The binder covers a surface of poplar (Populus nigra) plastocyanin B where loops and a short helix present small and nonpolar side chains, with strands and a cluster of acidic residues alongside.

Target sequence: VDVLLGADDGSLAFVPSEFSVPAGEKIVFKNNAGFPHNVLFDEDAVPSGVDVSKISMSEEDLLNAKGETFEVALSDKGEYTFYCSPHQGAGMVGKVIVN

Starting antibody Fv: VH: EVQLVESGGGLVQPGGSLRLSCAASGFTLKDYGINWVRQAPGKGLEWVGEIWTRSKRTTTHYAESVKGRFTISRDDSKNSLYLQMNSLKTEDTAVYYCARDHPNFTFDDFEFNAMPPWGQGTTVTVSS VL: DIVMTQTPLSLSVTPGQPASISCKSSQSVARSRGRILFNWVLQKPGQSPQRLIYEASKRDSGVPDRFSGSGSGTDFTLKISRVEAEDVGVYYCMQLVWPPTFGQGTKLEIK

The two are predicted to dock like this:
């Protein structure tokens, strides 16, 4: 599943902002517009027992150029909320459901 | 009543340090983004830095002019925020305000309309 | 960083007359969920700054309807249809995306 970081119109959003994937399926976050961006999972909004540090970029890691990617596969079933740290105040938040 | 009150300003020599406080009442500080903004005498507003908190993760960002010298921290038990200012320069002379930003967004909660109170400010003078 | 440029930097207005302040950004001001991340802020003499307009065009609570904001992209305008004595102060435009940046300010005075 491919997810854009920043919409084509310049909006600070994940595109799509909500989606489903099978457990273990690769998610590709691709830097598109309005960078810098990163992808961090919200510890309070992931399945019980998930270590968000193993599935998140570090706070200091940023994607600064169009086309740069961050890839992750999620094995535990459930709902995961993720956000862009520089743009969390702007509401750049997404959700993935792992089936 | 929602309020922010800054304190800790004063006169300090170049190269010195000072810690400002921002005490919040009427709301839980950690649920919101908080900004520090300063205003040099006779000048306009300048953003200094911000702090956001999600669970245990705290994100801070700083203006390039203060990065490496200023640190924002929080004490949840006192519902208070701090700006530690080190290696002060005469250019840091200003009134310092803390200002509330929007609440942390979850995926389902998108309230952009929270009023952003500003504190009354505290004055920092950096002079020989 | 996004540079916000205000014109004019100073206004002297007879009470009852209109006023208009322009703010231009060096890049298109960001949006999130259809909302423009742009505010107008007023600092009255001797007071802390206060938000006046949010999302480019929405008046904050208690702001009289003689204030209106408009614009998108790089060009934004604040209008006061009839200036009153309590409107004196310095008006700042502000974009909200990291790092937030302000215009230089426009000082409004009564003539």
């Amino acid at each position: 599943v491919d997810v854009l970081l920043g919409a084509d119109d310049g909006s600070l959003a994940f595109v799509p902002s909500e989606f489903s994937v099978p457990a273990g399926e690769k998610i590709v976050f691709k830097n598109n517009a309005g960078f810098p961006h990163n992808v961090l999972f919200d510890e309070d909004a992931v399945p019980s027992g998930v270590d968000v540090s193993k599935i998140s970029m570090s706070e200091e890691d940023l994607l600064n150029a169009k086309g740069e990617t961050f890839e992750v596969a999620l094995s535990d079933k459930g709902e995961y909320t993720f956000y862009c740290s520089p743009h969390q105040g702007a509401g750049m938040v997404g959700k993935v459901i792992v089936n | 009543e929602v309020q922010l009150v800054e304190s800790g300003g004063g006169l300090v020599q170049p190269g010195g340090s000072l810690r400002l406080s921002c005490a919040a009442s009427g709301f839980t500080l950690k649920d919101y983004g908080i900004n520090w903004v300063r205003q040099a005498p006779g000048k306009g507003l300048e953003w200094v830095g911000e702090i956001w908190t999600r669970s245990k993760r705290t994100t801070t960002h700083y203006a390039e002019s203060v990065k490496g010298r200023f640190t924002i921290s929080r004490d949840d038990s006192k519902n208070s925020l701090y700006l530690q200012m080190n290696s002060l320069k005469t250019e840091d002379t200003a009134v310092y305000y803390c200002a509330r930003d929007h609440p942390n967004f979850t995926f389902d909660d998108f309230e952009f309309n929270a009023m952003p109170p500003w504190g009354q400010g505290t004055t920092v003078t950096v002079s020989s | 960083d996004i540079v916000m440029t205000q014109t004019p930097l100073s206004l002297s207005v007879t009470p009852g007359q209109p006023a208009s302040i322009s703010c231009k950004s060096s890049q298109s001001v960001a949006r999130s969920r259809g909302r423009i991340l742009f505010n107008w802020v007023l600092q009255k003499p001797g007071q802390s700054p206060q938000r006046l307009i949010y999302e480019a065009s929405k008046r904050d609570s208690g702001v009289p309807d003689r204030f209106s904001g408009s614009g998108s992209g790089t060009d934004f305008t604040l209008k006061i249809s009839r200036v009153e004595a309590e409107d004196v102060g310095v008006y700042y435009c502000m974009q909200l995306v990291w790092p937030p940046t302000f215009g230089q300010g426009t000082k409004l005075e009564i003539k």

All structures and effects on binding described here are computed, not measured. Numbering runs sequentially along each chain rather than by an antibody scheme. Binder residues are labelled heavy or light, and unlabelled residues belong to the target. Each candidate is made from and compared with the current lead, initially the starting design.

Heavy F105S with light W98I is predicted to be harmful. In CDR-H3, heavy Phe105 rests on Ala90 and Gly91, whereas serine finds no lasting partner. Light 98 only grazes Pro86 either way. Losing the phenyl ring is the likelier cause, though the mutations are not separated.

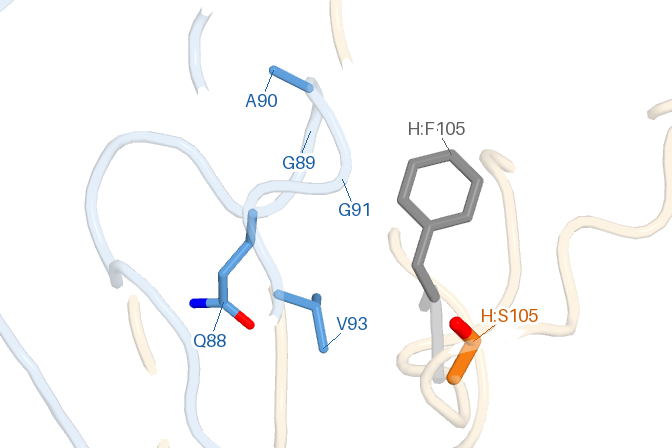
Heavy F105S near Ala90 and Gly91, with the old side chain gray, the new one orange and target residues blue. Throughout, dashed lines are the polar contacts of just the one model drawn; the text follows the consensus of the predictions, so the two can differ.

Pairing heavy R54H with light R31Y is predicted to be deleterious. In CDR-H2, histidine keeps the arginine's contacts with Tyr83 and Gln88 but loses its salt bridge to Asp42. Light Tyr31 adds packing on Ser11, apparently too little to compensate.

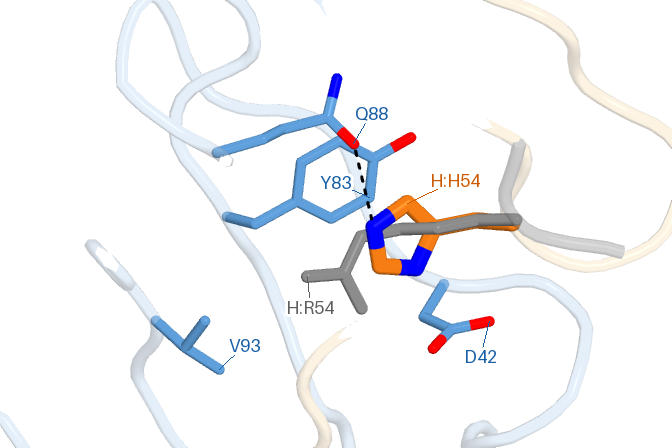
Heavy R54H with Asp42, Tyr83 and Gln88.

Heavy F107I plus light R31K is predicted to be neutral. Heavy Phe107 lies across Ser17, Glu18, Val93, Gly94 and Lys95; isoleucine reaches only Glu18 and Lys95, without evident cost here. Light 31 hydrogen-bonds to Leu12 backbone to backbone, which lysine does as readily as arginine.

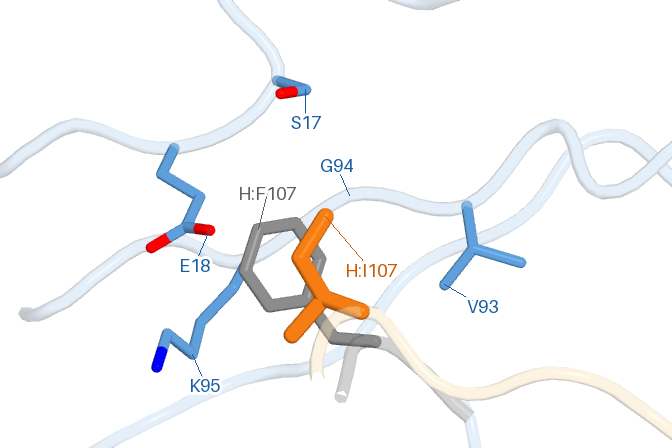
Heavy F107I beside Glu18, Val93 and Lys95.

A candidate combining heavy T59L, heavy F107L and light W98M is predicted to be harmful. Lacking a hydroxyl, heavy Leu59 gives up a hydrogen bond to the target's Glu59 and leans on Gln88. Heavy Leu107 covers less of the strands, and light Met98 still only brushes Pro86. No single cause is isolated.

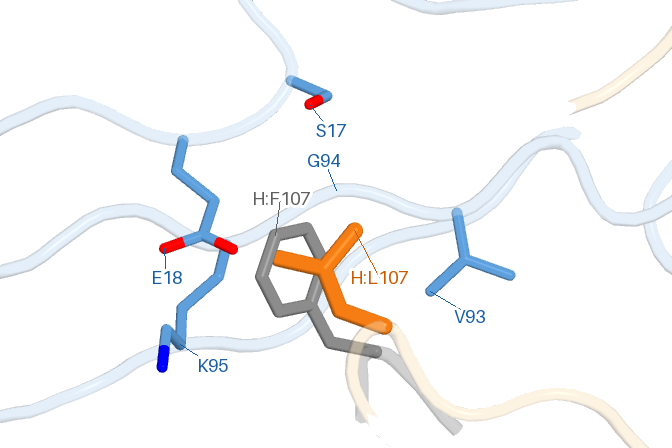
Heavy F107L beside Glu18, Val93 and Lys95.

Alone, heavy F105Y is predicted to be harmful, though with some doubt. The ring still covers Ala90 and Gly91, so local packing offers no explanation. Elsewhere, heavy Arg57 loses hydrogen bonds to Tyr83 and the Phe41 backbone.

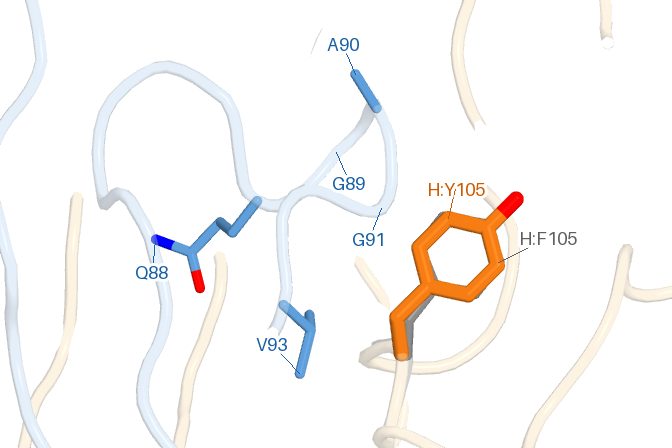
Heavy F105Y near Ala90 and Gly91.

Together, heavy R54F, heavy H102L and light V97L are predicted to be strongly deleterious. No reliable bound arrangement emerges, so new contacts cannot be read. Phenylalanine cannot replace the salt bridge to Asp42, but the changes near Gly89 and Leu12 may also matter.

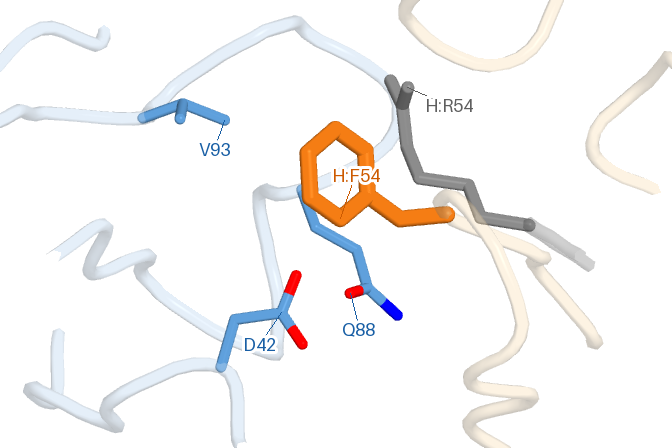
Heavy R54F with Asp42 and Gln88, the old binder laid onto the new pose.

In CDR-L1, the combination of light R31K, S32G and R33F is predicted to be harmful. Light Lys31 keeps the backbone bond to Leu12, glycine gives up the serine's hydrogen bond to the Ala90 backbone, and phenylalanine settles on Gly91. Across the interface, heavy Arg54 loses its salt bridge and heavy Arg57 loses hydrogen bonds, so part of the cost may be indirect.

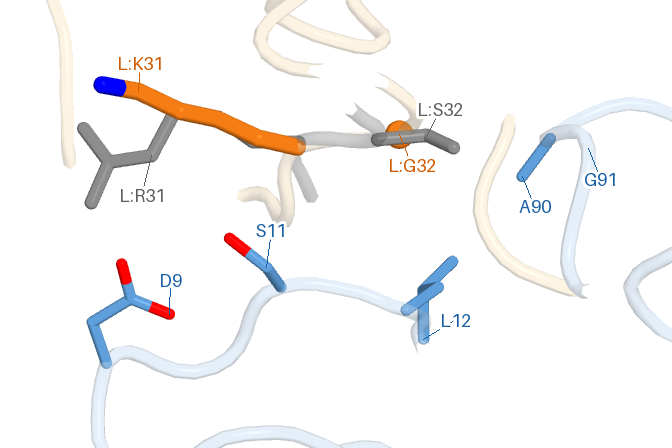
Light R31K and S32G near Ser11, Leu12 and Ala90.

Light V97A, in CDR-L3, is predicted to be beneficial. Valine packs against Leu12, while alanine hardly reaches it, and heavy Asn104 gains a hydrogen bond to Gln88. A smaller side chain may let the surrounding loops settle better. This candidate becomes the current lead.

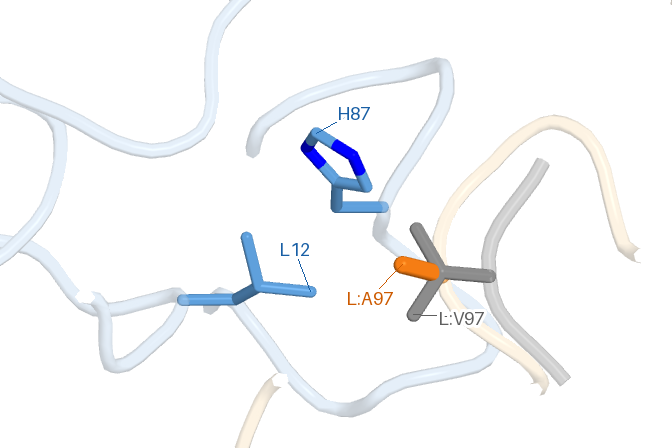
Light V97A near Leu12 and His87.

On this background, heavy F107I with light R31K is predicted to be strongly harmful. Isoleucine holds Glu18, Val93 and Lys95 but leaves Ser17 and Gly94. Lysine keeps the backbone bond to Leu12 but lacks the packing on Ser11 that light Arg31 now provides, and heavy Asn104 lets go of Gln88. The same pair was predicted to be neutral earlier, so tolerance can depend on the rest of the design.

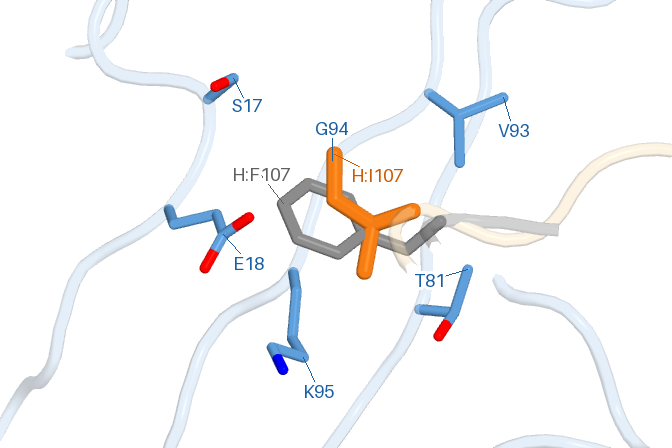
Heavy F107I with Ser17, Glu18, Val93, Gly94 and Lys95.

Light S32G with light W98F is predicted to be harmless. Glycine forfeits the serine's hydrogen bonds to the backbones of Leu12 and Ala90. Light Trp98 now sits against Pro36 and Pro86, and phenylalanine keeps both while adding His87. Gains and losses may balance, and the current lead is unchanged.

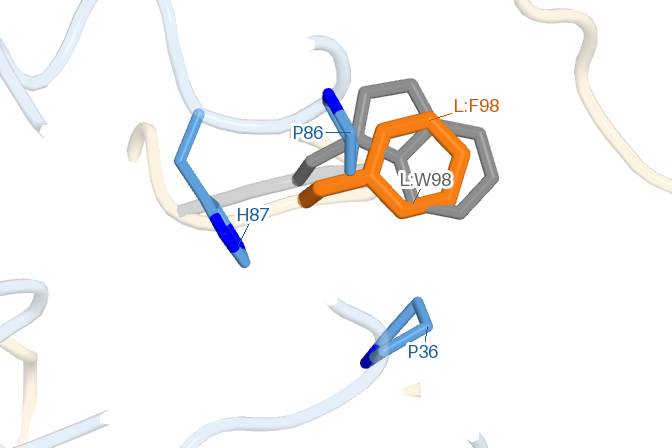
Light W98F with Pro36, Pro86 and His87.

Combining heavy R54W and light R33N is predicted to be highly deleterious. In the current lead, heavy Arg54 engages Asp42, Tyr83 and Gln88, while light Arg33 hydrogen-bonds to the backbones of Gly91 and Val93. The candidate cannot be placed on the target with confidence. Tryptophan lacks the charge and asparagine the reach of arginine, so either could be responsible.

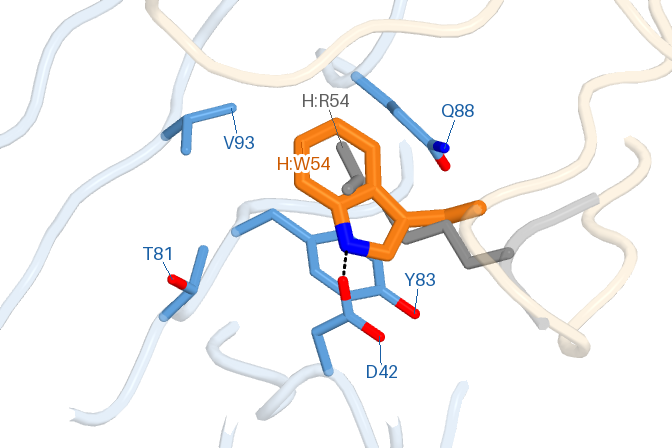
Heavy R54W with Asp42, Tyr83 and Gln88.

Heavy W52Y alongside light A30P is predicted to be neutral. Tyrosine covers Gln88 and Gly89 as tryptophan does, and proline takes over alanine's contact with Leu12. Each position keeps its role, which fits the outcome. Neither mutation is carried forward from this candidate.

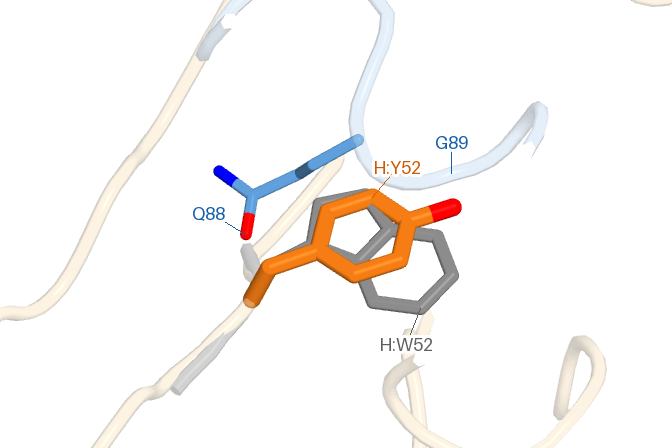
Heavy W52Y beside Gln88 and Gly89.

A candidate carrying heavy H102R, light A30P and light W98F is predicted to be slightly helpful. Like histidine, heavy Arg102 lies against Gly89 and hydrogen-bonds to its backbone. Light Pro30 stays on Leu12, and light Phe98 adds His87 to its contacts with Pro36 and Pro86. The extra packing or a stiffer CDR-L1 might contribute, but both light mutations also occur in neutral candidates, and none of the three is tested alone. All three enter the current lead.

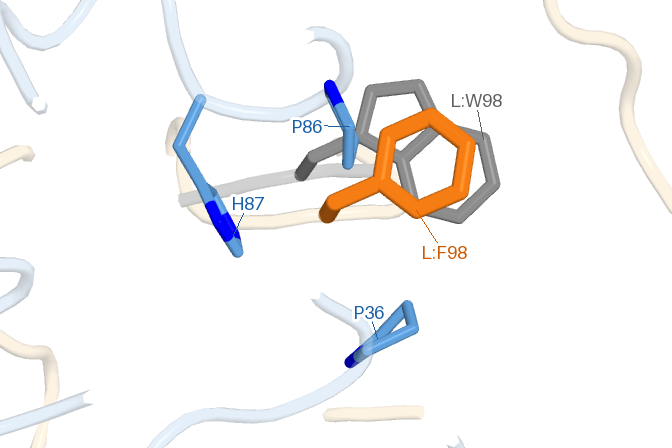
Light W98F beside Pro36, Pro86 and His87.

Heavy R102L, heavy F112M and light A97N are together predicted to be deleterious. Leucine cannot make the side-chain hydrogen bond to Gly89, and methionine loses the faint contact of heavy Phe112 with Ala90. Light Asn97 meets Leu12 and hydrogen-bonds to His87, yet these added contacts do not rescue the candidate.

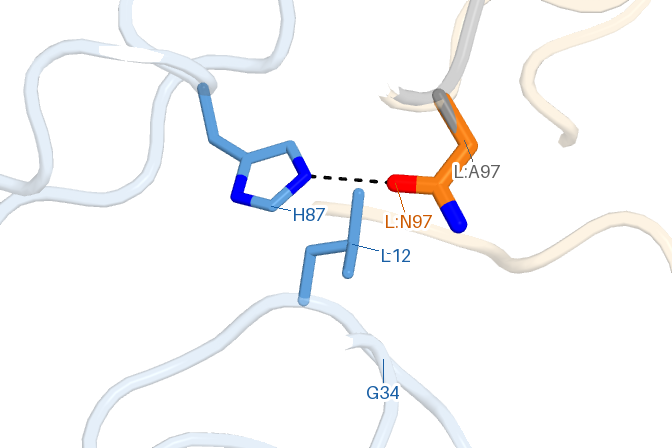
Light A97N near Leu12 and His87.

Light R31K with light S32G is predicted to be slightly beneficial. The backbone bond from light 31 to Leu12 persists, the serine's hydrogen bonds disappear, and the neighbouring light Arg33 gains packing on Gly91. Glycine may let the loop lie closer to the target, though its effect is not isolated. The earlier harmful candidate with this pair also replaced light Arg33 and had a different background. Both mutations join the current lead.

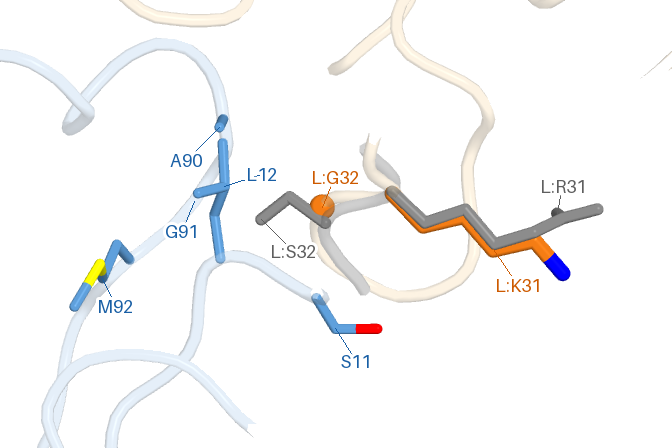
Light S32G and R31K with Leu12, Ala90 and Gly91.

Heavy R102L plus light G32M is predicted to be strongly harmful. Leucine loses the hold on Gly89, and although methionine reaches Ala90, the binder shifts on the target. Heavy Arg54 and heavy Thr59 both lose hydrogen bonds to Gln88. A missing anchor and added bulk could each play a part.

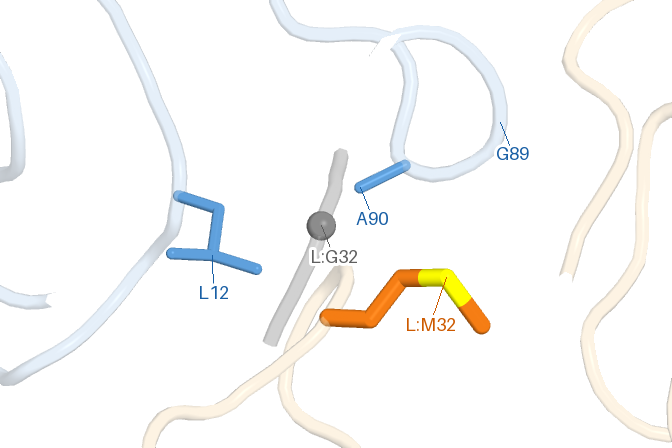
Light G32M near Leu12, Gly89 and Ala90.

By itself, light G32W is predicted to be highly deleterious. Glycine just skims Leu12 and Ala90, and with tryptophan no dependable complex is modelled. The space beside these residues is probably too tight for a large ring.

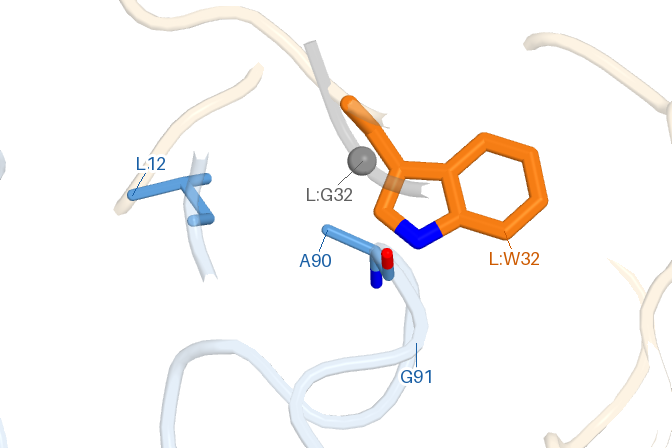
Light G32W near Leu12, Ala90 and Gly91.

In the current lead, heavy F105Y is predicted to be harmless. Tyrosine keeps the packing on Gly89 and Gly91 but leaves Gln88. Its hydroxyl finds no evident partner on the target, and phenylalanine is retained.

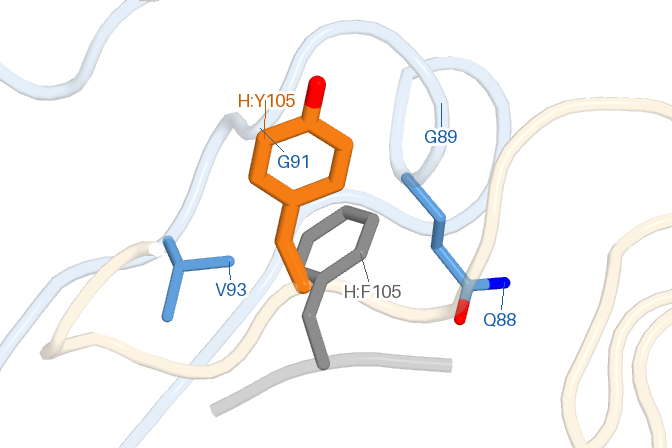
Heavy F105Y with Gln88, Gly89 and Gly91.

Joining heavy W52Y to heavy F105Y is predicted to be slightly harmful. Heavy Tyr52 still covers Gln88 and Gly89, while heavy Tyr105 trades Gln88 for Ala90. These modest differences do not clearly explain the loss.

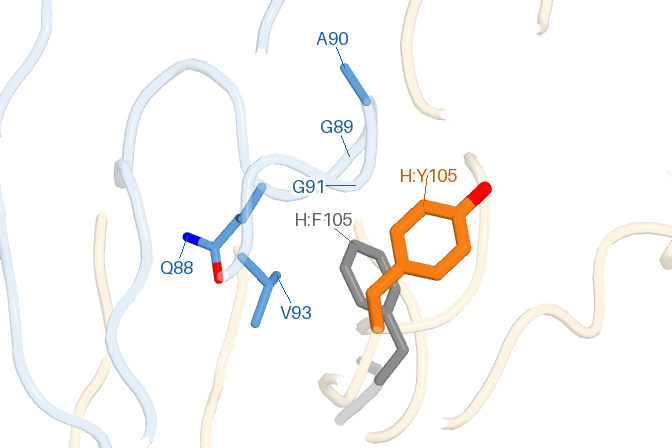
Heavy F105Y with Gln88, Gly89, Ala90 and Gly91.

The best design overall carries heavy H102R and light A30P, R31K, S32G, V97A and W98F. Its interface is modelled with confidence, and it is predicted to bind far better than the start.

Final antibody Fv: VH: EVQLVESGGGLVQPGGSLRLSCAASGFTLKDYGINWVRQAPGKGLEWVGEIWTRSKRTTTHYAESVKGRFTISRDDSKNSLYLQMNSLKTEDTAVYYCARDRPNFTFDDFEFNAMPPWGQGTTVTVSS VL: DIVMTQTPLSLSVTPGQPASISCKSSQSVPKGRGRILFNWVLQKPGQSPQRLIYEASKRDSGVPDRFSGSGSGTDFTLKISRVEAEDVGVYYCMQLAFPPTFGQGTKLEIK

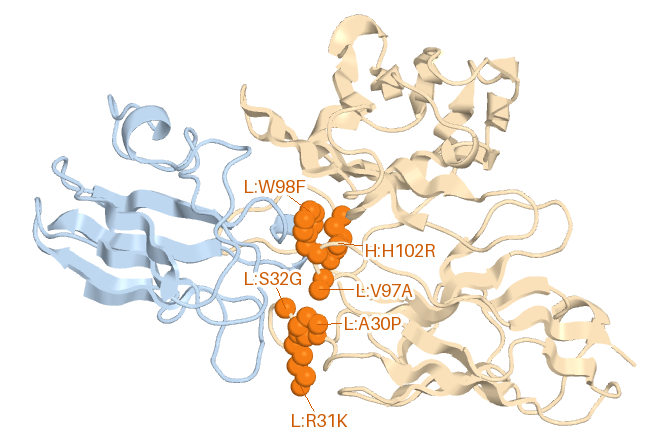
The whole final complex, with the target pale blue, the binder pale orange and side chains that differ from the start as orange spheres.

Against this target, the predictions favor aromatic rings on the small residues from Gln88 to Gly91 and their surroundings. Heavy Trp52 and heavy Phe105 cover that stretch, heavy Phe107 spans the strands around Glu18 and Lys95, and light Phe98 meets Pro36, Pro86 and His87. They also favor polar anchors: arginine at heavy 54 for Asp42 and Gln88, a hydrogen-bond donor at heavy 102 for the Gly89 backbone, and arginine at light 33 for the Gly91 backbone. Near Leu12 they favor compact residues, with alanine at light 97, glycine or serine at light 32, and proline or alanine at light 30, while light 31 works mainly through its backbone.

The clearest thing to avoid is bulk at light 32. Candidates that replace heavy Arg54 or light Arg33, put leucine at heavy 102 or remove the ring at heavy 105 are also predicted to suffer, as are most that remove the ring at heavy 107, although each of these changes is seen only alongside other mutations.